Student: The target is a TNase-like domain-containing protein from Burkholderiales.

Target sequence: MIEAALLCLVVGISDGDTIKVRCADQPQKVIRLAEIDAPEKAQAFGQRSKEMLSTLCFKKQAEIRPSTRDRYGRTVARVICTGTDANAAMVRSGMAWAYTRYLTDPKIQAMEIVAHRERLGLWADANPVPPWEWRKSHSKRS

Starting minibinder sequence: MPEEFDENNPETQELYRKVFKRLKKLAENNPEFVDRLLEAIEKSENPVEFMKELMKILEELEEAEKKEKKR

Here is the predicted structure of the unmutated complex.
């Protein structure tokens, strides 16, 4: 089943792959940007990643194209902020990694190759640590 | 409704992994093809068209490497 796209106002940026939106009269909800993984807030490039997503989306109307929900109940979606594909832009600028267990949009992976070759954002670091590896080192309680 | 056959199709996922693994390697050695990737990203309307363009780029990188080796 294909969920319908929603037009929402971006009312908060939690980090480089997570936003809060308000859609019409609905309570605020959390959107996880699909197929990318941004540095954690405490990780190198975490604040810059959050700032990039804020520049793209904060206080703007966004088209939310949901695909699934994650294990925390967040809507996982492609997010278009005033005509800009935020998921793609985050990877293309080197502010997030392309990430998925299975690939549904190969353009995201291709944009990571470009950002890496151009040494943009996090790719300027000689040994960047992916967020999923960083979390393993910093979230051992579960 | 047609479902995402590529979500549950291990052959499709394996093809994607192979193509991108090879493309990453060749892109490191062939910077002129980064512009080709950008062009394909902008022009392709769906994943199938995009993957076809990537396969074409991969074939061209292999041909270019053969010519360099012949030199």
């Amino acid at each position: 089943m294909i969920e319908a796209a929603l037009l929402c106002l971006v009312v908060g940026i939690s980090d480089g792959d997570t936003i809060k939106v308000r859609c019409a009269d609905q309570p605020q909800k959390v959107i996880r940007l699909a197929e990318i993984d941004a540095p954690e807030k405490a990780q190198a490039f975490g604040q810059r990643s959050k700032e990039m997503l804020s520049t793209l989306c904060f206080k703007k109307q966004a088209e939310i194209r949901p695909s699934t929900r994650d294990r925390y109940g967040r809507t996982v979606a492609r997010v278009i902020c005033t005509g800009t594909d935020a998921n793609a832009a985050m990877v293309r600028s080197g502010m997030a990694w392309a990430y998925t267990r299975y690939l549904t949009d190969p353009k995201i992976q291709a944009m990571e190759i470009v950002a890496h070759r151009e040494r943009l954002g996090l790719w300027a670091d000689a040994n960047p640590v992916p967020p999923w590896e960083w979390r393993k080192s910093h979230s051992k309680r579960s | 409704m047609p479902e995402e056959f590529d979500e549950n199709n291990p052959e499709t996922q394996e093809l994607y992994r192979k193509v991108f693994k090879r493309l990453k390697k060749l892109a490191e050695n062939n910077p002129e093809f980064v512009d080709r990737l950008l062009e394909a990203i902008e022009k392709s309307e769906n994943p199938v068209e995009f993957m076809k363009e990537l396969m074409k780029i991969l074939e061209e990188l292999e041909e270019a490497e053969k010519k360099e080796k012949k030199r």

Tutor: Every structure and outcome here is predicted by computation, and no binding has been measured.

Student: The first candidate carries p.Glu7Pro, p.Lys24Ala and p.Glu60Asp. The binder's Glu7 grazes target Thr104, Lys24 rests on target Ile113, and Glu60 has no lasting contact. After these replacements, how well does it bind?

Tutor: Probably about as well as before, so the starting design remains the incumbent. Pro7 brushes target Leu103, and Ala24 still reaches Ile113, suggesting that this contact doesn't need a long side chain.

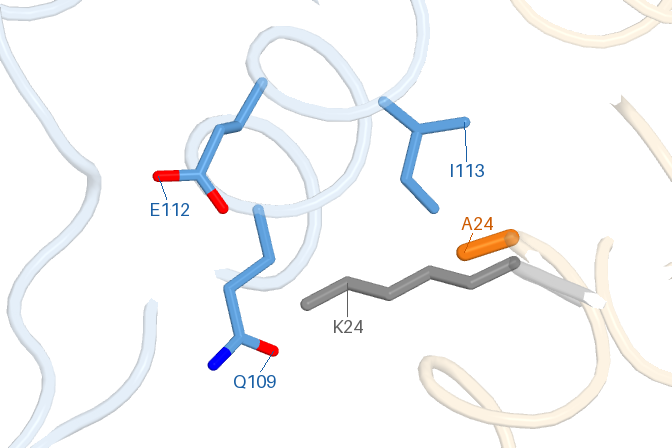
The replacement p.Lys24Ala near target Gln109, Glu112 and Ile113, with the old side chain gray, the new one orange and target residues blue. Each close-up shows one of several predicted models, with close polar atoms joined by dashes; the text goes by what most predictions agree on, which may be fewer bonds.

Student: Suppose p.Glu28Val, p.Pro31Ile and p.Ile41Asn are present. Glu28 has no steady partner, Pro31 skims target Arg117, and Ile41, in helix 2, packs against target Ala110 and Met111 while making a backbone hydrogen bond with Lys107. Would this be a poorer binder?

Tutor: Yes, a far poorer one in the prediction, which finds no reliable binding arrangement. Polar asparagine may suit that nonpolar patch badly, though the other replacements could contribute.

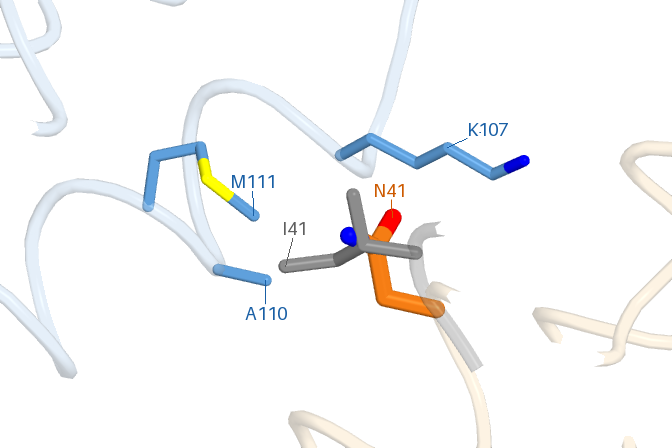
The replacement p.Ile41Asn with target Lys107, Ala110 and Met111.

Student: Take p.Glu7Ser, p.Leu38Ile and p.Ile41Glu, where the original Leu38 lies against target Val114. Does the binder become less sticky?

Tutor: Yes, it is predicted to be less sticky. Ser7 makes no stable contact, and Ile38 keeps Val114. Glu41 forms a salt bridge with target Lys107, but the packing on Ala110 and Met111 disappears, as do the backbone hydrogen bonds from binder positions 41 and 44 to Lys107. The charge pair apparently cannot repay those losses.

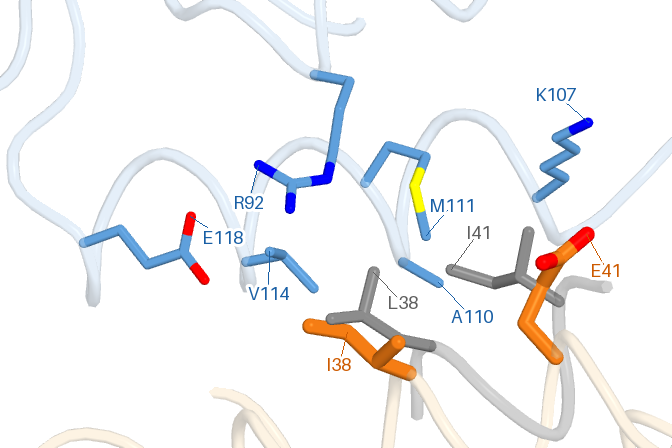
The replacements p.Ile41Glu and p.Leu38Ile amid target Lys107, Ala110, Met111 and Val114.

Student: Next come p.Glu3Arg, p.Leu38Ile and p.Phe50Trp. Glu3 has no regular contact, while Phe50, in helix 3, sits on target Pro106, Lys107 and Ala110. Is this an improvement over the incumbent?

Tutor: No, it's a large predicted step backward, with no trustworthy placement on the target. Tryptophan may be too bulky for that spot, but it isn't tested alone.

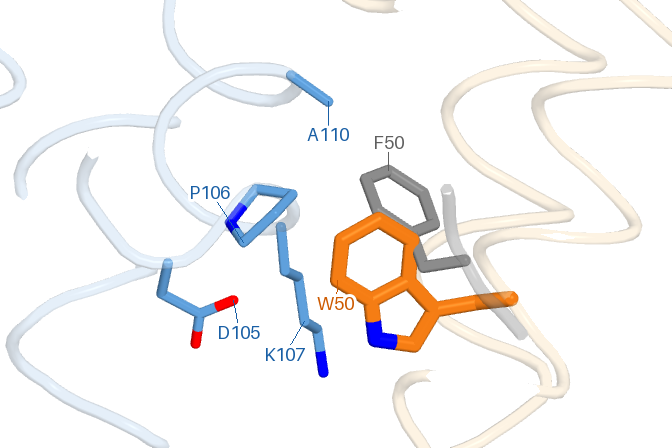
The replacement p.Phe50Trp beside target Asp105, Pro106, Lys107 and Ala110.

Student: Phe20, in helix 1, covers target Leu103, Pro106, Gln109, Ala110 and Ile113. After p.Phe20Glu, p.Ile41Val and p.Phe50Tyr, how well does the candidate bind?

Tutor: Probably less well. Glu20 loses that packing and lies near the like charge of target Glu112. Val41 touches only Lys107, Tyr50 only Pro106, and the binder shifts, gaining contacts with target His116 and Arg117. Disturbing several hydrophobic anchors together is the likely cause.

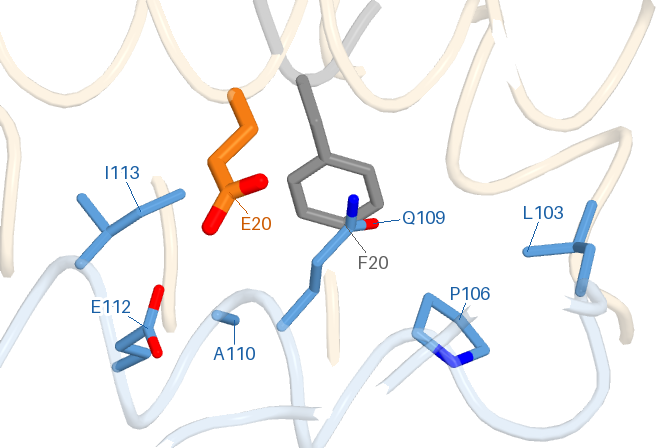
The replacement p.Phe20Glu among target Pro106, Gln109, Ala110, Glu112 and Ile113.

Student: Suppose we have p.Glu7Pro, p.Ala27Leu and p.Pro47Lys. Ala27 lightly touches target Ile113 and Arg117, and Pro47, in helix 3, rests on target Pro106. Would binding be poorer?

Tutor: No, it is predicted to be better, and this becomes the incumbent. Lys47 hydrogen-bonds to the backbone of target Thr104 and lies along Asp105 and Pro106. Pro7 settles on Thr104, while Leu27 only grazes Ile113. A long, positive side chain plausibly suits this loop with its aspartate, though the credit cannot be divided.

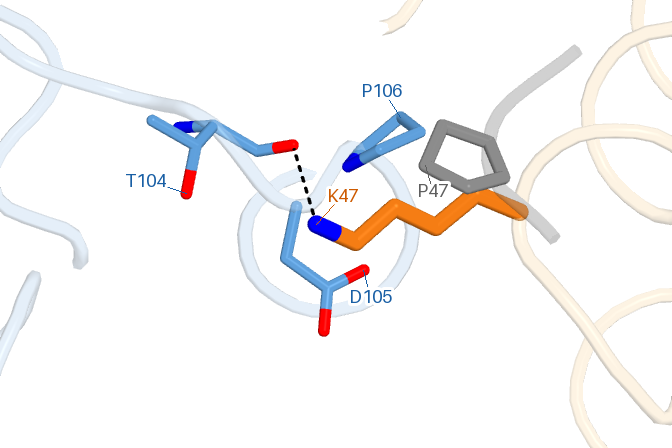
The replacement p.Pro47Lys with target Thr104, Asp105 and Pro106.

Student: Now add p.Tyr16Met, p.Lys24His and p.Leu38Ile. Tyr16, in helix 1, contacts target Thr104 and Pro106, Lys24 meets Ile113, and Leu38 meets Val114. Does the binder become less sticky?

Tutor: No, stickier by prediction, so all three are carried forward. Met16 keeps Pro106, His24 brushes Ile113 and His116, and Ile38 keeps Val114. Binder Phe5 gains Pro106 as Phe20 loses Ile113. These contacts don't clearly explain the gain.

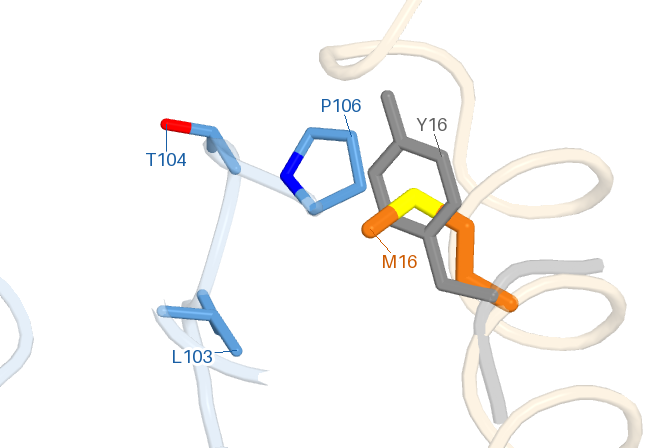
The replacement p.Tyr16Met near target Leu103, Thr104 and Pro106.

Student: Is p.Phe5Tyr with p.Arg17Met and p.Leu27Phe an improvement? Phe5, in the opening loop, leans on target Pro106, Arg17 skims Arg101, and Leu27 skims Ile113 and Arg117.

Tutor: No, it's a predicted step backward. Phe27 packs against Ile113 and Arg117, but binder Leu23 loses Ile113, Tyr5 leaves Pro106, and Met17 just brushes target Thr100. The larger ring may merely trade one contact for another.

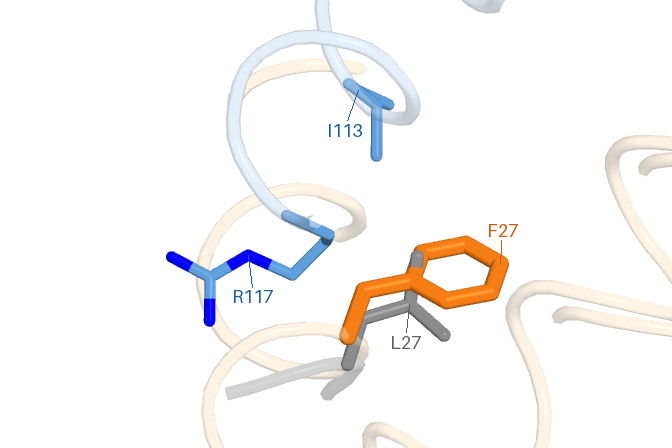
The replacement p.Leu27Phe beside target Ile113 and Arg117.

Student: Leu37, in helix 2, lies on target Ala110 and Val114. After p.Leu37Met alone, how well does the candidate bind?

Tutor: Probably about as well, and the incumbent stays. Met37 keeps both partners and adds Ile113, which binder Leu23 gives up, while His24 gains a hydrogen bond to target His116. Either nonpolar side chain seems adequate.

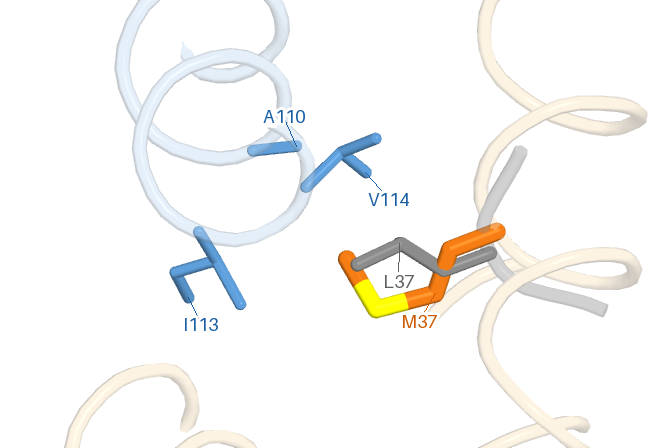
The replacement p.Leu37Met with target Ala110, Ile113 and Val114.

Student: Suppose p.Phe5Ile, p.Leu27Glu and p.Val34Ala are present. Phe5 and Leu27 sit as before, and Val34, in helix 2, contacts target Arg117. Would this be a poorer binder?

Tutor: Yes, a much poorer one in the prediction. Ile5 loses Pro106, yet Glu27 packs against Ile113 and hydrogen-bonds to His116, and Ala34 retains Arg117. Charge beside nonpolar Ile113 may be costly, but the contacts don't account for so large a drop.

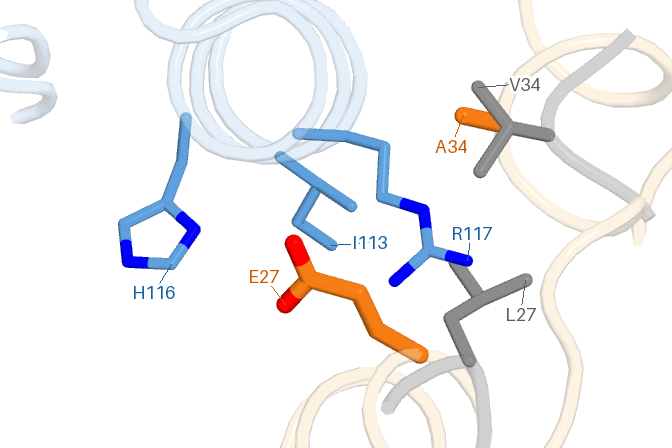
The replacements p.Leu27Glu and p.Val34Ala near target Ile113, His116 and Arg117.

Student: In the incumbent, Phe20 touches target Pro106, Gln109 and Ala110. With p.Phe20Leu, does the binder become less sticky?

Tutor: No, it is predicted to become stickier, and this is the new incumbent. Leu20 holds those partners and also reaches Ile113. Binder Gln13 now packs on Thr104, and Arg17 makes hydrogen bonds involving backbone atoms with Leu103 and Gln109, although Phe5 and Leu23 lose their packing. The smaller, still hydrophobic leucine probably lets helix 1 seat better.

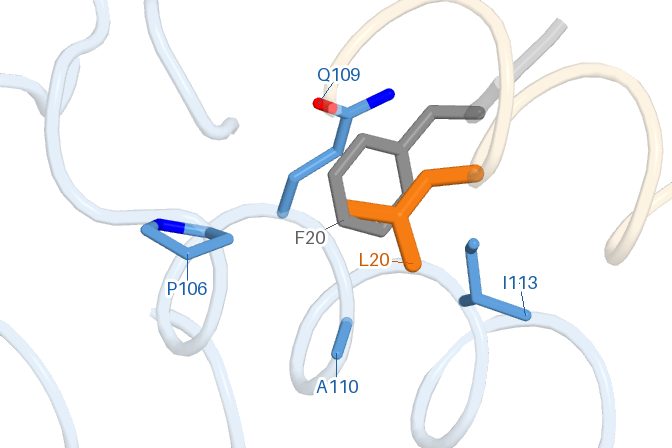
The replacement p.Phe20Leu among target Pro106, Gln109, Ala110 and Ile113.

Student: What about p.Met1Ser, p.Asn9Asp and p.Glu45Asn, all at loop positions with no lasting target contact? Is that an improvement?

Tutor: No, it's predicted to be on par, so nothing is kept. The new residues don't engage the target either, which presumably explains it.

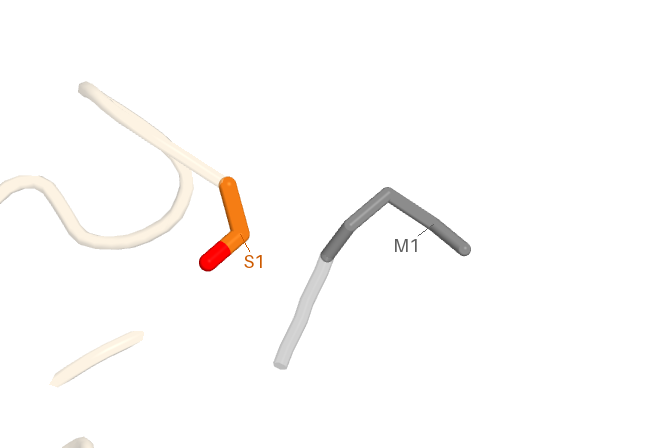
The replacement p.Met1Ser, with the old binder overlaid on the new pose and no target residue near enough to draw.

Student: Leu20 sits against target Pro106, Gln109, Ala110 and Ile113. After p.Leu20Gln, how well does the candidate bind?

Tutor: Probably far less well. Gln20 hydrogen-bonds to target Gln109 and Glu112 but abandons Pro106 and Ala110, and binder Arg17 loses its hydrogen bonds. Glutamine is close to leucine in size, so this single replacement suggests that the site needs nonpolar packing more than polar partners.

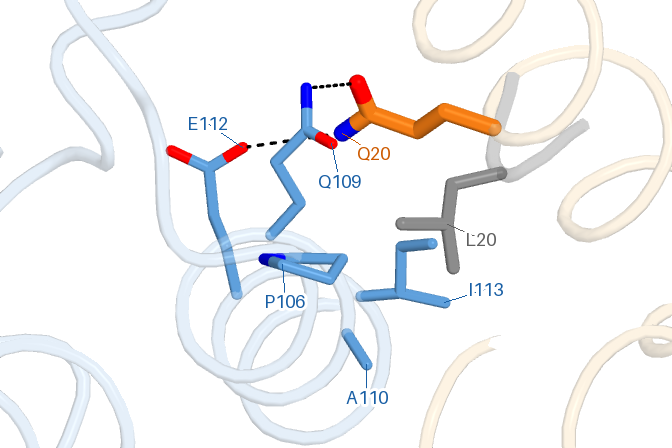
The replacement p.Leu20Gln amid target Pro106, Gln109, Ala110, Glu112 and Ile113.

Student: Suppose p.Glu28Lys, p.Lys47Asp and p.Arg71Gln are present. Glu28 now grazes target Arg117, Lys47 lies along Asp105, and Arg71 has no steady partner. Would binding be poorer?

Tutor: Yes, far poorer by prediction. The binder shifts, with Asp47 forming a salt bridge to target Lys107 and binder Asp35 another to Arg117. Lys28 and Gln71 make no stable contact, Arg17 loses its hydrogen bonds, and Leu20 leaves Ala110. Both charge reversals would put like charges together in the old arrangement, which may drive the move.

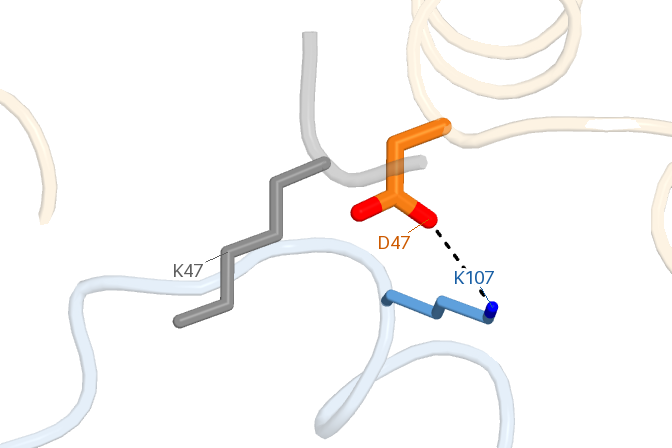
The replacement p.Lys47Asp with target Lys107, the old binder overlaid on the new pose.

Student: And if p.Glu28Lys and p.Lys47Asp come with p.Glu11Ala, at a helix 1 position without steady contact, does the binder become less sticky?

Tutor: Yes, it is predicted to be much less sticky. None of the new residues holds the target, and the binder shifts again, with the same losses at Arg17 and Leu20. The repeat implicates the shared reversals without separating them.

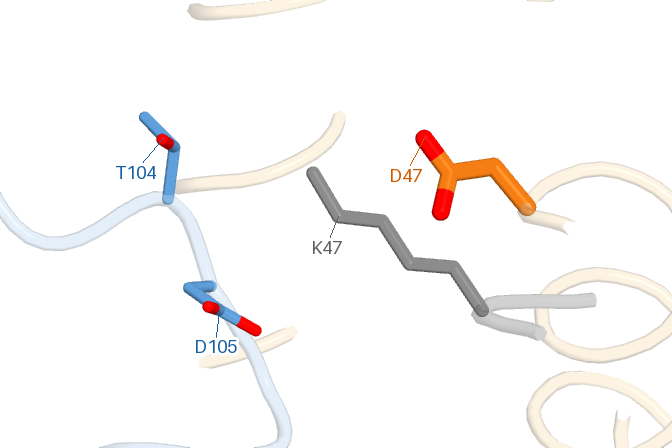
The replacement p.Lys47Asp near target Thr104 and Asp105.

Student: Val34 rests on target Arg117. Is p.Val34Leu an improvement over the incumbent?

Tutor: No, it's on par in the prediction and isn't kept. Leu34 adds target Val114 and binder His24 hydrogen-bonds to Arg117, but Leu37 loses Ala110. The changes may simply offset each other.

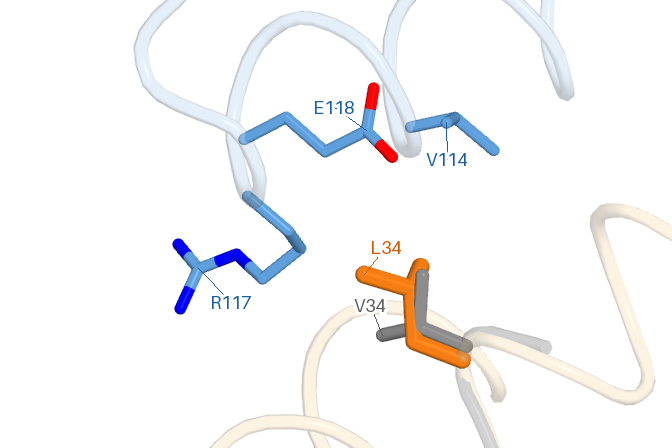
The replacement p.Val34Leu beside target Val114, Arg117 and Glu118.

Student: Consider p.Val19Ile, p.His24Lys and p.Ile38Leu. Val19 has no regular contact, His24 now packs against target Ile113 and His116 and hydrogen-bonds to the latter, and Ile38 lies on Val114. How well does this candidate bind?

Tutor: Probably less well, so the incumbent stands. Lys24 keeps only Ile113, Leu38 just brushes Val114 and Arg92, and Ile19 stays out of contact. Restoring the starting residues at 24 and 38 seems to loosen the hold on the target's helix, though neither is isolated.

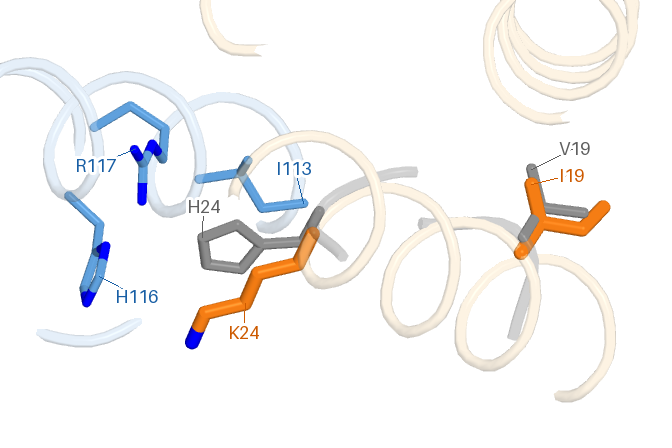
The replacements p.His24Lys and p.Val19Ile with target Ile113, His116 and Arg117.

Student: Which design is best overall?

Tutor: The one combining p.Glu7Pro, p.Tyr16Met, p.Phe20Leu, p.Lys24His, p.Ala27Leu, p.Leu38Ile and p.Pro47Lys. It is predicted to bind far better than the start, with a confidently modelled interface.

Final sequence: MPEEFDPNNPETQELMRKVLKRLHKLLENNPEFVDRLIEAIEKSENKVEFMKELMKILEELEEAEKKEKKR

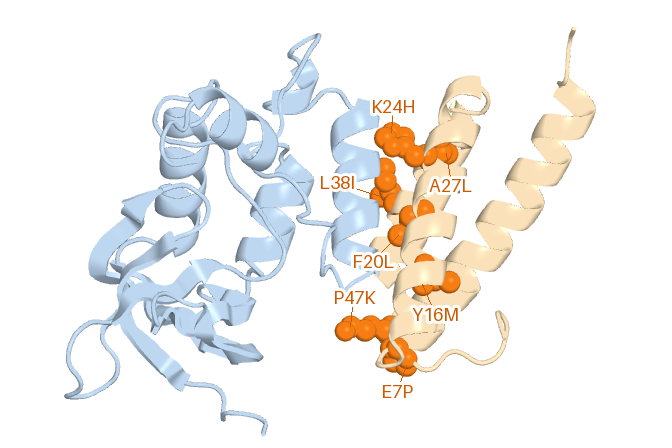
The final complex, with the target pale blue, the binder pale orange and side chains differing from the start as orange spheres.

Student: What does this target want from a binder?

Tutor: The predictions favor hydrophobic cover for the target's helix, along Pro106, Ala110, Met111, Ile113 and Val114. Binder Leu20, Leu37, Ile38, Ile41, Phe50 and Met51 supply it. The clearest evidence is at 20, where leucine beats both phenylalanine and glutamine. Position 37 also accepts methionine, and 34 takes valine or leucine against target Arg117.

Around that core, they favor polar contacts that preserve the packing: binder Arg17 with target Leu103 and Gln109, His24 with His116, Lys47 beside Asp105, and backbone hydrogen bonds from Ile41 and Ser44 to Lys107.

They disfavor polar or charged residues at 20 and, on evidence from combined replacements, at 41. Larger aromatics at 50 and the paired charge reversals at 28 and 47 also look best avoided. A new salt bridge or hydrogen bond seems a poor trade when it costs the nonpolar fit.